Side-chain swaps in a nanobody against an archaeal CBS domain protein

The starting design was a nanobody (VHH) set against an archaeal CBS domain-containing protein, which it met with all three CDR loops and part of its framework. All structures and outcomes here were computed, and none was measured in an assay. Numbering runs sequentially along each chain, without an antibody scheme.

Target: MTRDVMAICPEATLKDAHEMFQKYDFNSFPVIDDGHIVGIITKLDLLRAFSYGTKFRRSSFFDTLSEKVSDVMRTAIVSVSPNDDLQTVVDYMVEFALRSIPVVENDRVVGMISRDDLMQHLLLED

Starting nanobody: EVQLVESGGGLVQAGGSLRLSCVASGITSRRYWSAWYRQPPGNERDWVATIIGSTIFYADSVKGRFTVSRDNAKNTLYLQMNSLEPEDTATYYCWDFFRKIWGQGTLVTVSS

Structure prediction before any mutation:
Amino acid sequence: MTRDVMAICPEATLKDAHEMFQKYDFNSFPVIDDGHIVGIITKLDLLRAFSYGTKFRRSSFFDTLSEKVSDVMRTAIVSVSPNDDLQTVVDYMVEFALRSIPVVENDRVVGMISRDDLMQHLLLED
Amino acid sequence: EVQLVESGGGLVQAGGSLRLSCVASGITSRRYWSAWYRQPPGNERDWVATIIGSTIFYADSVKGRFTVSRDNAKNTLYLQMNSLEPEDTATYYCWDFFRKIWGQGTLVTVSS
Repeated sequence: MTRDVMAICPEATLKDAHEMFQKYDFNSFPVIDDGHIVGIITKLDLLRAFSYGTKFRRSSFFDTLSEKVSDVMRTAIVSVSPNDDLQTVVDYMVEFALRSIPVVENDRVVGMISRDDLMQHLLLED
Repeated sequence: EVQLVESGGGLVQAGGSLRLSCVASGITSRRYWSAWYRQPPGNERDWVATIIGSTIFYADSVKGRFTVSRDNAKNTLYLQMNSLEPEDTATYYCWDFFRKIWGQGTLVTVSS
């Protein structure tokens, strides 16, 4: 079966993001507001938020989980367009150590490419 | 030579349904990264849906109404369009990411 939800809204909590990471075997999700990509959130971003929150703000673990995704997400997004060639995708994944990369057109996520997707291409194309 | 050929377009009344097909000819390998786009009369081409492997993305305007599927044995991509509205009127194109090719398009007209 082929339907998956692979995006988080900026108003979602870090608890919501954690549950998404538990449910899906992904290391990042695009953050989408009204159909447009506004950020990327990774598991590392969650860990970073807990480190900062407990160390400097005296927040409990559970108080940190109530923070919004928009407060911790990365807004400098590494992405490709539908017209970028495969070499560009591979180069970005290697350079930025990414397991997946959003495909973006007019600030809208139109796809998501994983390392497994690239390997499937290499193994299946003649 | 590889070609993408869309079919299944036509005239339909609002609330109706159509199923579009996009057949890839001239290849034996399966289609892994494909997309549907549409171009309304007098407007720019707009993204509809993408399928990569088993993962599907939909534009907000079509979520819940349109469904993408793929038949790997026939190298065919489908777009099931339900609850059609007049604003869905457009020429529908399929796109293949790896091959960087477009189909020729199939016209869908939704009358009120």

The binder's CDR1 lay along the target helix running from Asp117 to Glu125. CDR2 covered the target strand around Val110, while CDR3 reached the loop around Pro82. From the framework, Tyr37 hydrogen-bonded to target Glu105 and Asp46 formed a salt bridge with target Arg108. Each trial made swaps in the template, the best design up to that point.

The first trial, S29G with R30K, was predicted to bind about as well as the template, which was kept. Binder Ser29 had hydrogen-bonded to target Glu125, whereas glycine only grazed Leu124. Lys30 rested on Leu124 as arginine had, and binder Phe57 lost touch with target Met6. The serine's hydrogen bond appeared dispensable.

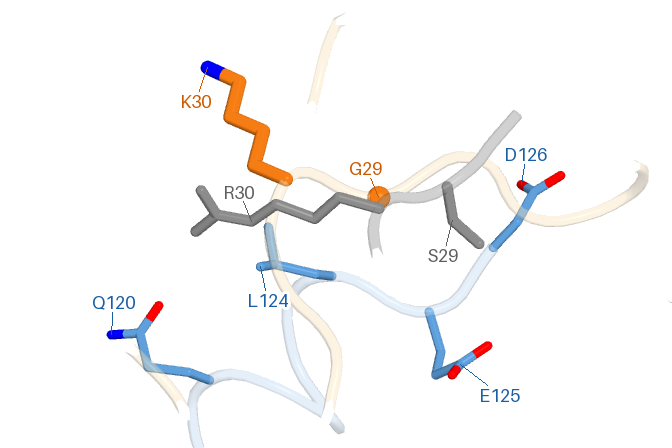
S29G and R30K near target Leu124 and Glu125, with old side chains gray, new ones orange and target residues blue. Here and below, any dashes link polar atoms that lie close in one sampled model; a bond that most other predictions lack is treated as absent in the text.

With F98M and K100R, predicted binding weakened sharply. Binder Phe98 had packed against target Leu86 and His121, and Lys100 had hydrogen-bonded to the backbone of Pro82 and Asp84. The variant had no reliable placement. Either the loss of the flat ring or the bulkier charged tip could have been responsible.

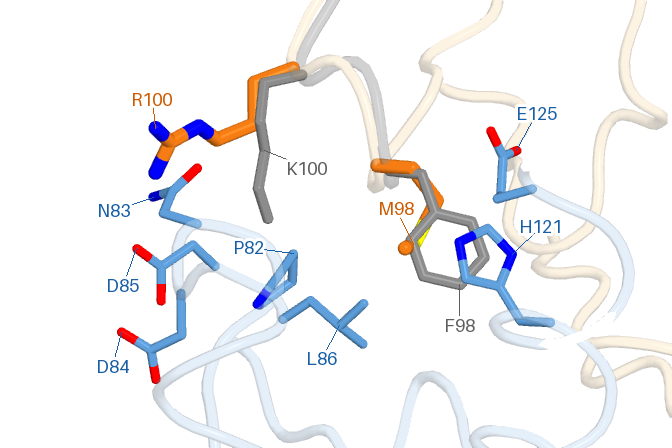
F98M and K100R near target Pro82, Asp84, Leu86 and His121.

Per the model, K100S alone probably impaired recognition of the target. Again no dependable pose emerged. Serine was likely too short to reach the target backbone at Pro82 and Asp84, and it also removed a positive charge beside an acidic loop.

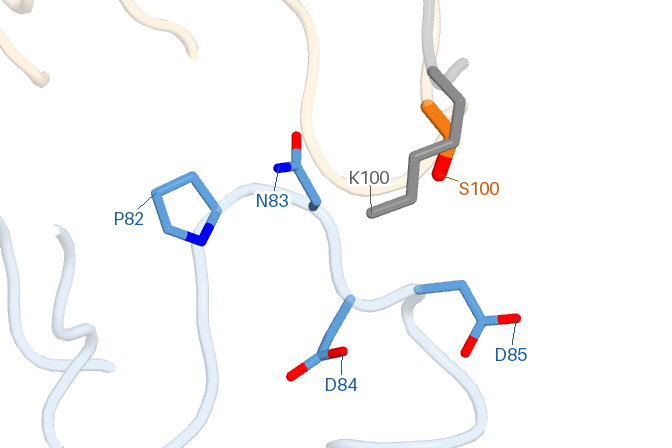
K100S beside the target loop from Pro82 to Asp85.

In predicted binding, G53L with F97N was an improvement, and the variant became the template. Binder Gly53 had made no lasting contact, but leucine packed against target Asp117, Leu118 and His121. Phe97 had leaned on target Pro82, whereas asparagine hydrogen-bonded to the backbone of Pro82 and Asp84. The pose shifted: binder Tyr32 left Asp117 and Gln120 for Glu125, and Trp33 gained Pro82 and Asp84. A nonpolar side chain on the helix and an amide facing exposed backbone both made chemical sense, though neither could take the credit alone.

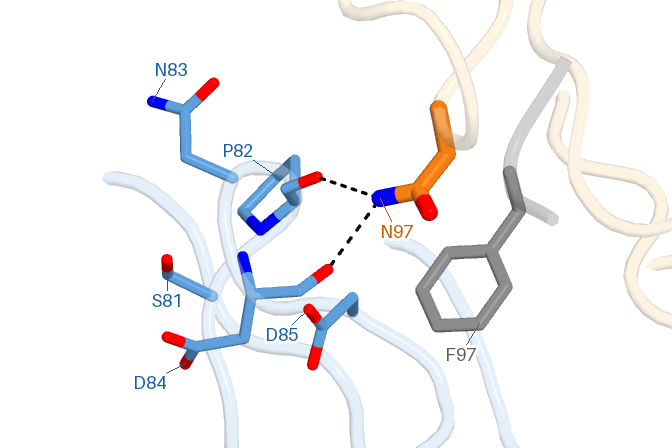
F97N beside target Pro82, Asn83 and Asp84.

The next trial, T50L with T55W, came out as a large predicted regression. Binder Thr50 had hydrogen-bonded to the backbone of target Val110, while Thr55 had touched Val5 and hydrogen-bonded to Asp117. Both swaps traded a small hydroxyl-bearing side chain for a larger one, which may explain why the model could not settle on a pose.

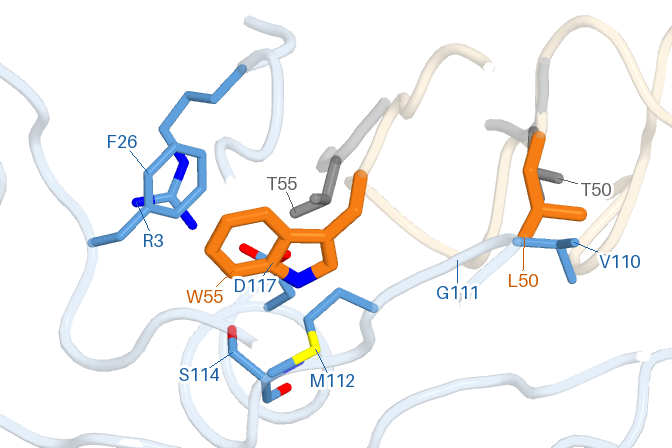
T50L and T55W, laid onto the earlier design's pose, near target Val110, Met112 and Asp117.

With R30K alone, predicted binding held steady, and the template was retained. Binder Arg30 had by now formed a salt bridge with target Glu125, which lysine only brushed. That bridge seemed to contribute little, as is common for charge pairs exposed to water.

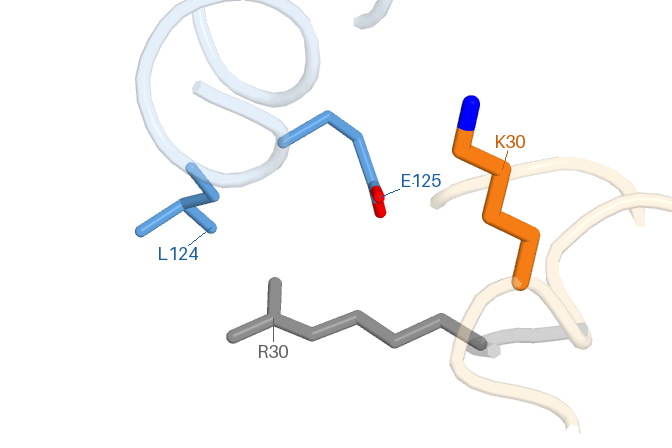
R30K beside target Leu124 and Glu125.

According to the model, L53N with T55V probably damaged recognition severely, leaving no trustworthy pose. Asparagine put a polar amide where binder Leu53 had packed on the target helix. Valine kept the shape of Thr55 but lacked the hydroxyl that had bonded to target Asp117. Either mismatch could have mattered.

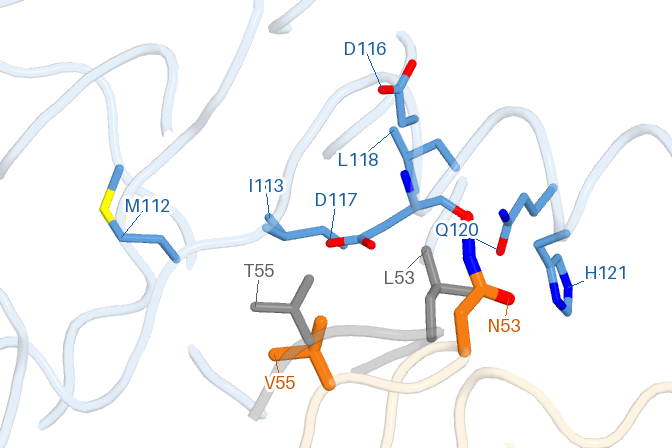
L53N and T55V near target Asp117, Leu118 and His121.

For predicted binding, L53R with F57E was a long step backward. Binder Leu53 had lain against target Leu118 and its neighbors, and Phe57 against Val5, Val109, Val110 and Gly111. The variant could not be placed with confidence. Both swaps brought charge to nonpolar contacts, where shedding water would presumably be costly.

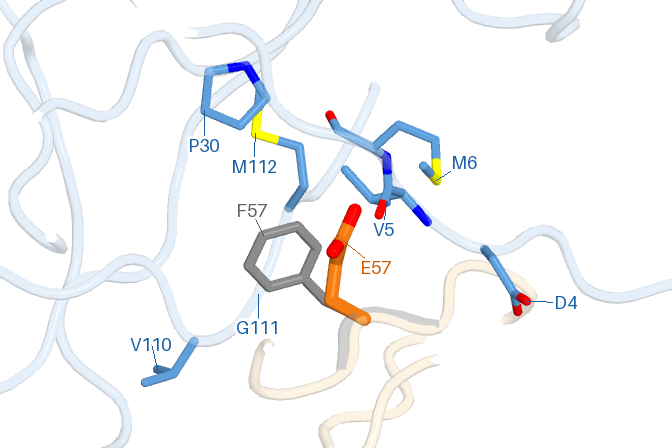
F57E, laid onto the earlier design's pose, near target Val5, Val110 and Gly111.

The pairing of T55W and N97R was also a large predicted regression, with no convincing pose. Binder Thr55 had bonded to target Asp117, and Asn97 to the backbone of Pro82 and Asp84. Tryptophan and arginine can both donate hydrogen bonds, but may have been too large to do so in these places.

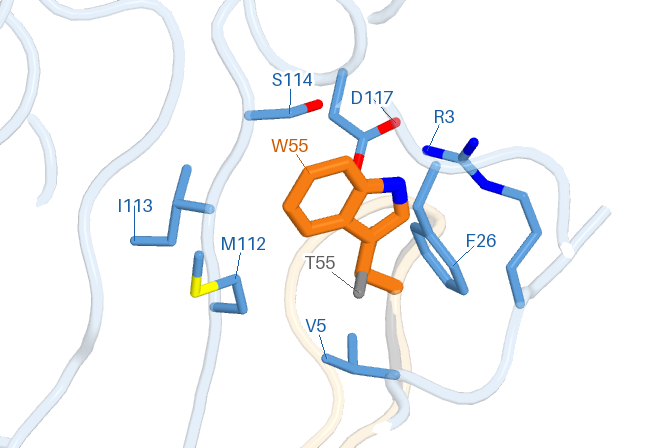
T55W, laid onto the earlier design's pose, near target Arg3, Val5 and Asp117.

With Y32A and N97I, expected binding fell steeply and the placement became uncertain. Alanine removed the binder ring and hydroxyl that had engaged target Glu125. Isoleucine had no polar group to replace the side-chain bonds of Asn97 to the Pro82 loop. The two losses could not be separated.

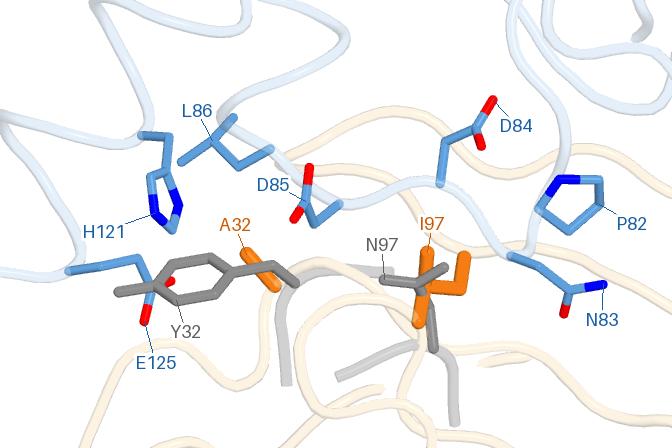
Y32A and N97I near target Pro82, Asp84 and Glu125.

Per the model, F57M probably enhanced recognition, and it was carried into the template. Binder Met57 touched the same target residues as phenylalanine had, namely Val5, Val109, Val110 and Gly111, while Thr55 lost its contact with Val5. The contacts did not explain the gain. A flexible nonpolar chain may simply have fitted this surface better than a rigid ring.

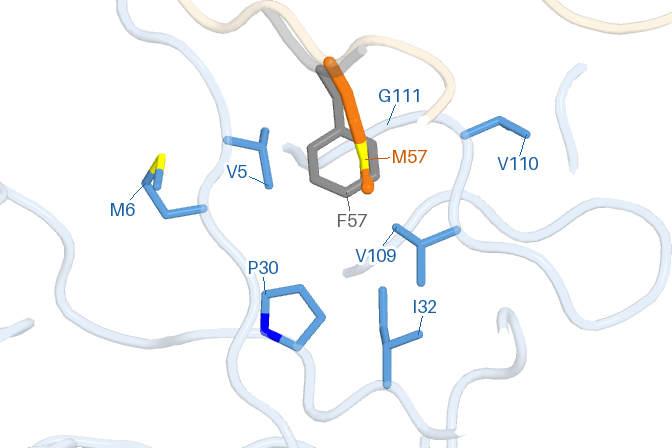
F57M against target Val5, Val109, Val110 and Gly111.

In terms of modelled binding, Y32W was a step backward. In this template, binder Tyr32 rested on target His121. Tryptophan kept that contact and added Leu86, and binder Ser54 gained a hydrogen bond to target Asp117. Nothing in these contacts accounted for the decline, a reminder that touching more of the target need not help.

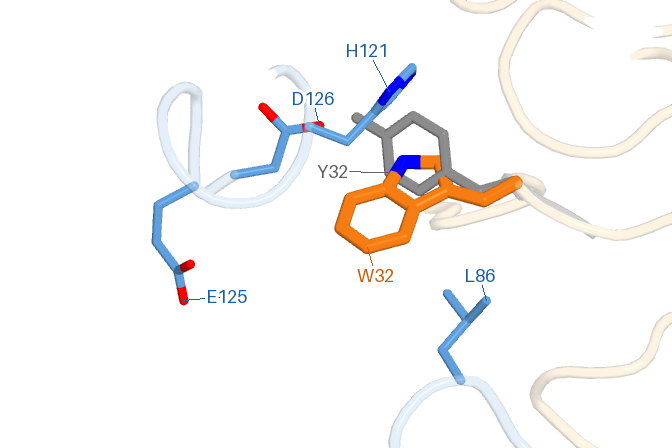
Y32W near target Leu86, His121 and Glu125.

The trial of W33L with M57L gave a large predicted regression and no reliable pose. Binder Trp33 had spread across target Pro82, Asp84, Asp85, Leu86, Val103 and Ile113, a surface leucine was unlikely to cover. At position 57, leucine stayed nonpolar but put a branch where methionine had lain along the target strand, so it might have contributed too.

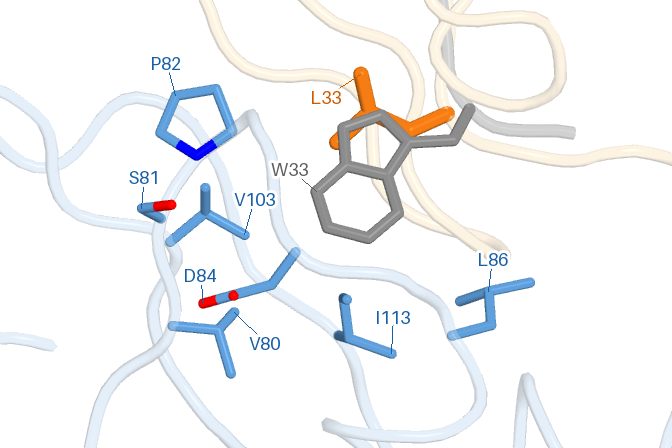
W33L, laid onto the earlier design's pose, near target Pro82, Leu86, Val103 and Ile113.

With L53Y and M57Y, predicted binding weakened greatly. Binder Tyr53 failed to keep leucine's hold on the target helix. Tyr57 retained Val5, Val110 and Gly111, exchanged Val109 for Met112 and hydrogen-bonded to the Met112 backbone. Elsewhere, binder Thr55 gained target Arg3, but Ser54 lost its backbone bond to that residue and Trp33 left Asp84. The rings may have pushed CDR2 out of its close fit.

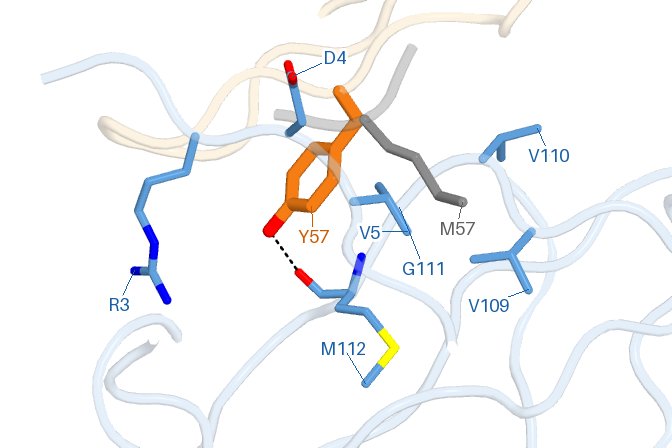
M57Y near target Val5, Val110, Gly111 and Met112.

The model indicated that M57D probably impaired recognition severely. The pose shifted, and binder Asp57 ended up hydrogen-bonded to target His121, away from the valines that methionine had covered. Binder Ser54 and Ile56 lost their backbone bonds to target Arg3, and Ile56 also left Thr2. The nonpolar patch apparently could not accommodate a carboxylate, consistent with the earlier variant carrying glutamate here.

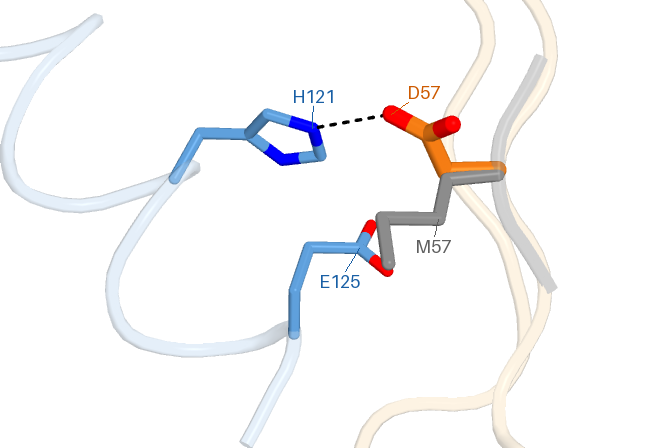
M57D, with the old binder laid onto the new pose, near target His121 and Glu125.

In predicted binding, R30K on this template was neither a gain nor a loss, and it was not adopted. Binder Arg30 only skimmed target Glu125 and Asp126, and lysine only skimmed Glu125. At this fringe of the interface, the two basic side chains seemed interchangeable.

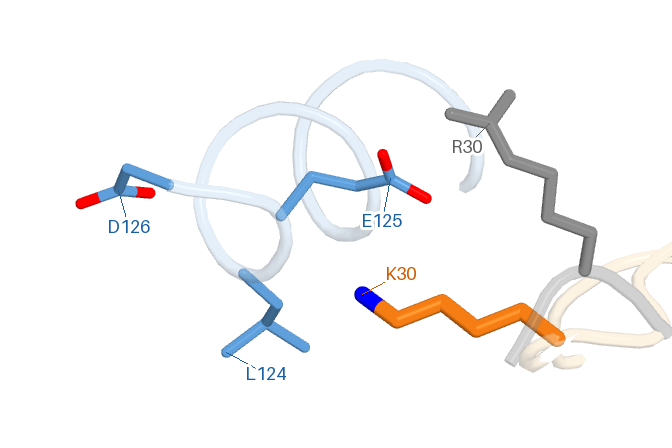
R30K near target Glu125 and Asp126.

The combination of S54N and A59E brought no clear predicted change, so the template stood. Binder Asn54 preserved serine's backbone bond to target Arg3 and added hydrogen bonds to Asp117 and Gln120. Meanwhile, binder Thr55 switched its bond from Asp117 to the Met112 backbone, perhaps offsetting any benefit. Glu59, like alanine, hardly reached target Arg108 and formed no salt bridge.

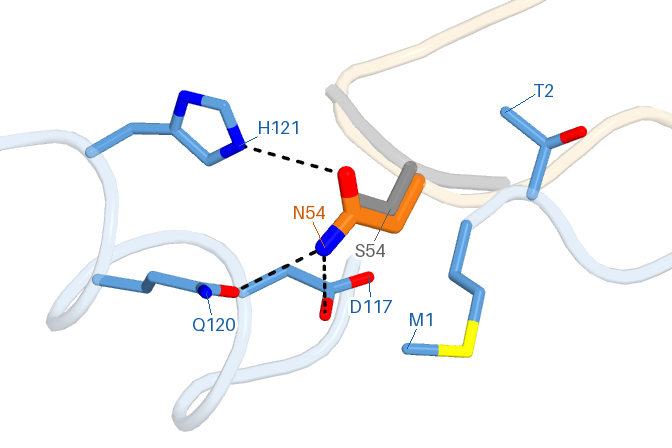
S54N near target Thr2, Asp117 and Gln120.

With W33I, predicted binding dropped sharply, and no pose was credible. This single swap showed that replacing binder Trp33 was enough to upset the modelled complex. Isoleucine was still hydrophobic but, like leucine earlier, probably too small to span the target from the Pro82 loop to Val103 and Ile113.

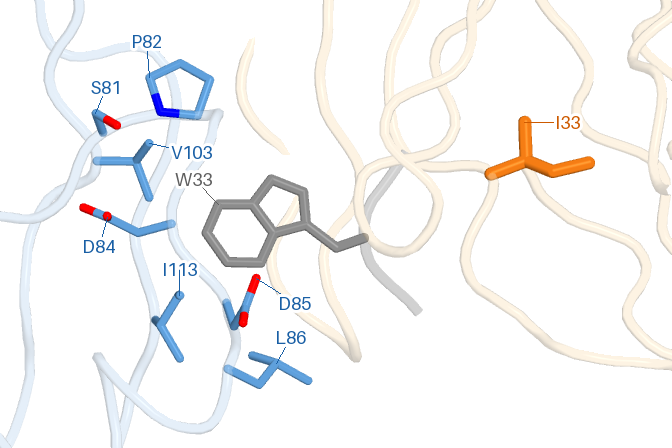
W33I, laid onto the earlier design's pose, near target Pro82, Leu86, Val103 and Ile113.

Per the model, N97E probably harmed recognition greatly. The binder took a different pose, with Glu97 close to the like charge of target Asp117. Asparagine had bonded to the backbone of Pro82 and Asp84. A carboxylate cannot donate hydrogen bonds to backbone carbonyls, and the acidic loop may also have repelled it.

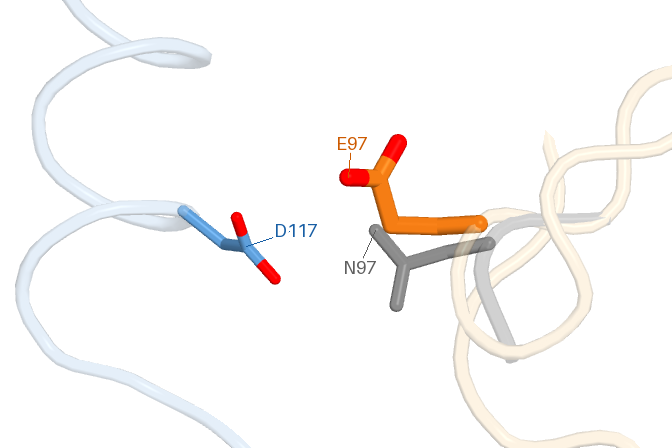
N97E, with the old binder laid onto the new pose, near target Asp117.

The best design overall carried G53L, F97N and F57M. It was predicted to bind far better than the start, with a confidently modelled interface.

Final nanobody: EVQLVESGGGLVQAGGSLRLSCVASGITSRRYWSAWYRQPPGNERDWVATIILSTIMYADSVKGRFTVSRDNAKNTLYLQMNSLEPEDTATYYCWDNFRKIWGQGTLVTVSS

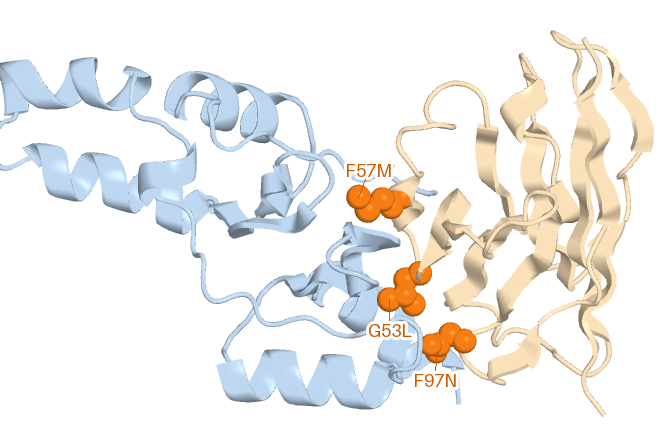
The final complex, with the target pale blue, the binder pale orange and side chains that differ from the start as orange spheres.

The predictions favored a binder with nonpolar side chains fitted to distinct target patches: a broad tryptophan at position 33 over Pro82, Leu86, Val103 and Ile113, a flexible methionine at 57 on Val5 and the Val109 to Gly111 strand, and leucine at 53 against Leu118 and its helix neighbors. Position 53 was only ever changed alongside another, so that preference was less certain. Tyrosine was preferred to tryptophan at 32.

Among polar contacts, the predictions favored a neutral amide at binder position 97 for the backbone of target Pro82 and Asp84. Lysine at 100 beat serine in the starting pose, and paired swaps suggested keeping the small threonines at 50 and 55. The best design also retained backbone pairing from binder Ser54 and Ile56 to the target's N-terminal stretch, and framework contacts with target Glu105 and Arg108. Binder positions 29, 30, 54 and 59 tolerated the swaps tried. The changes to avoid, by these predictions, were shrinking Trp33, placing an acid at 57 or 97, and probably crowding CDR2 with large rings.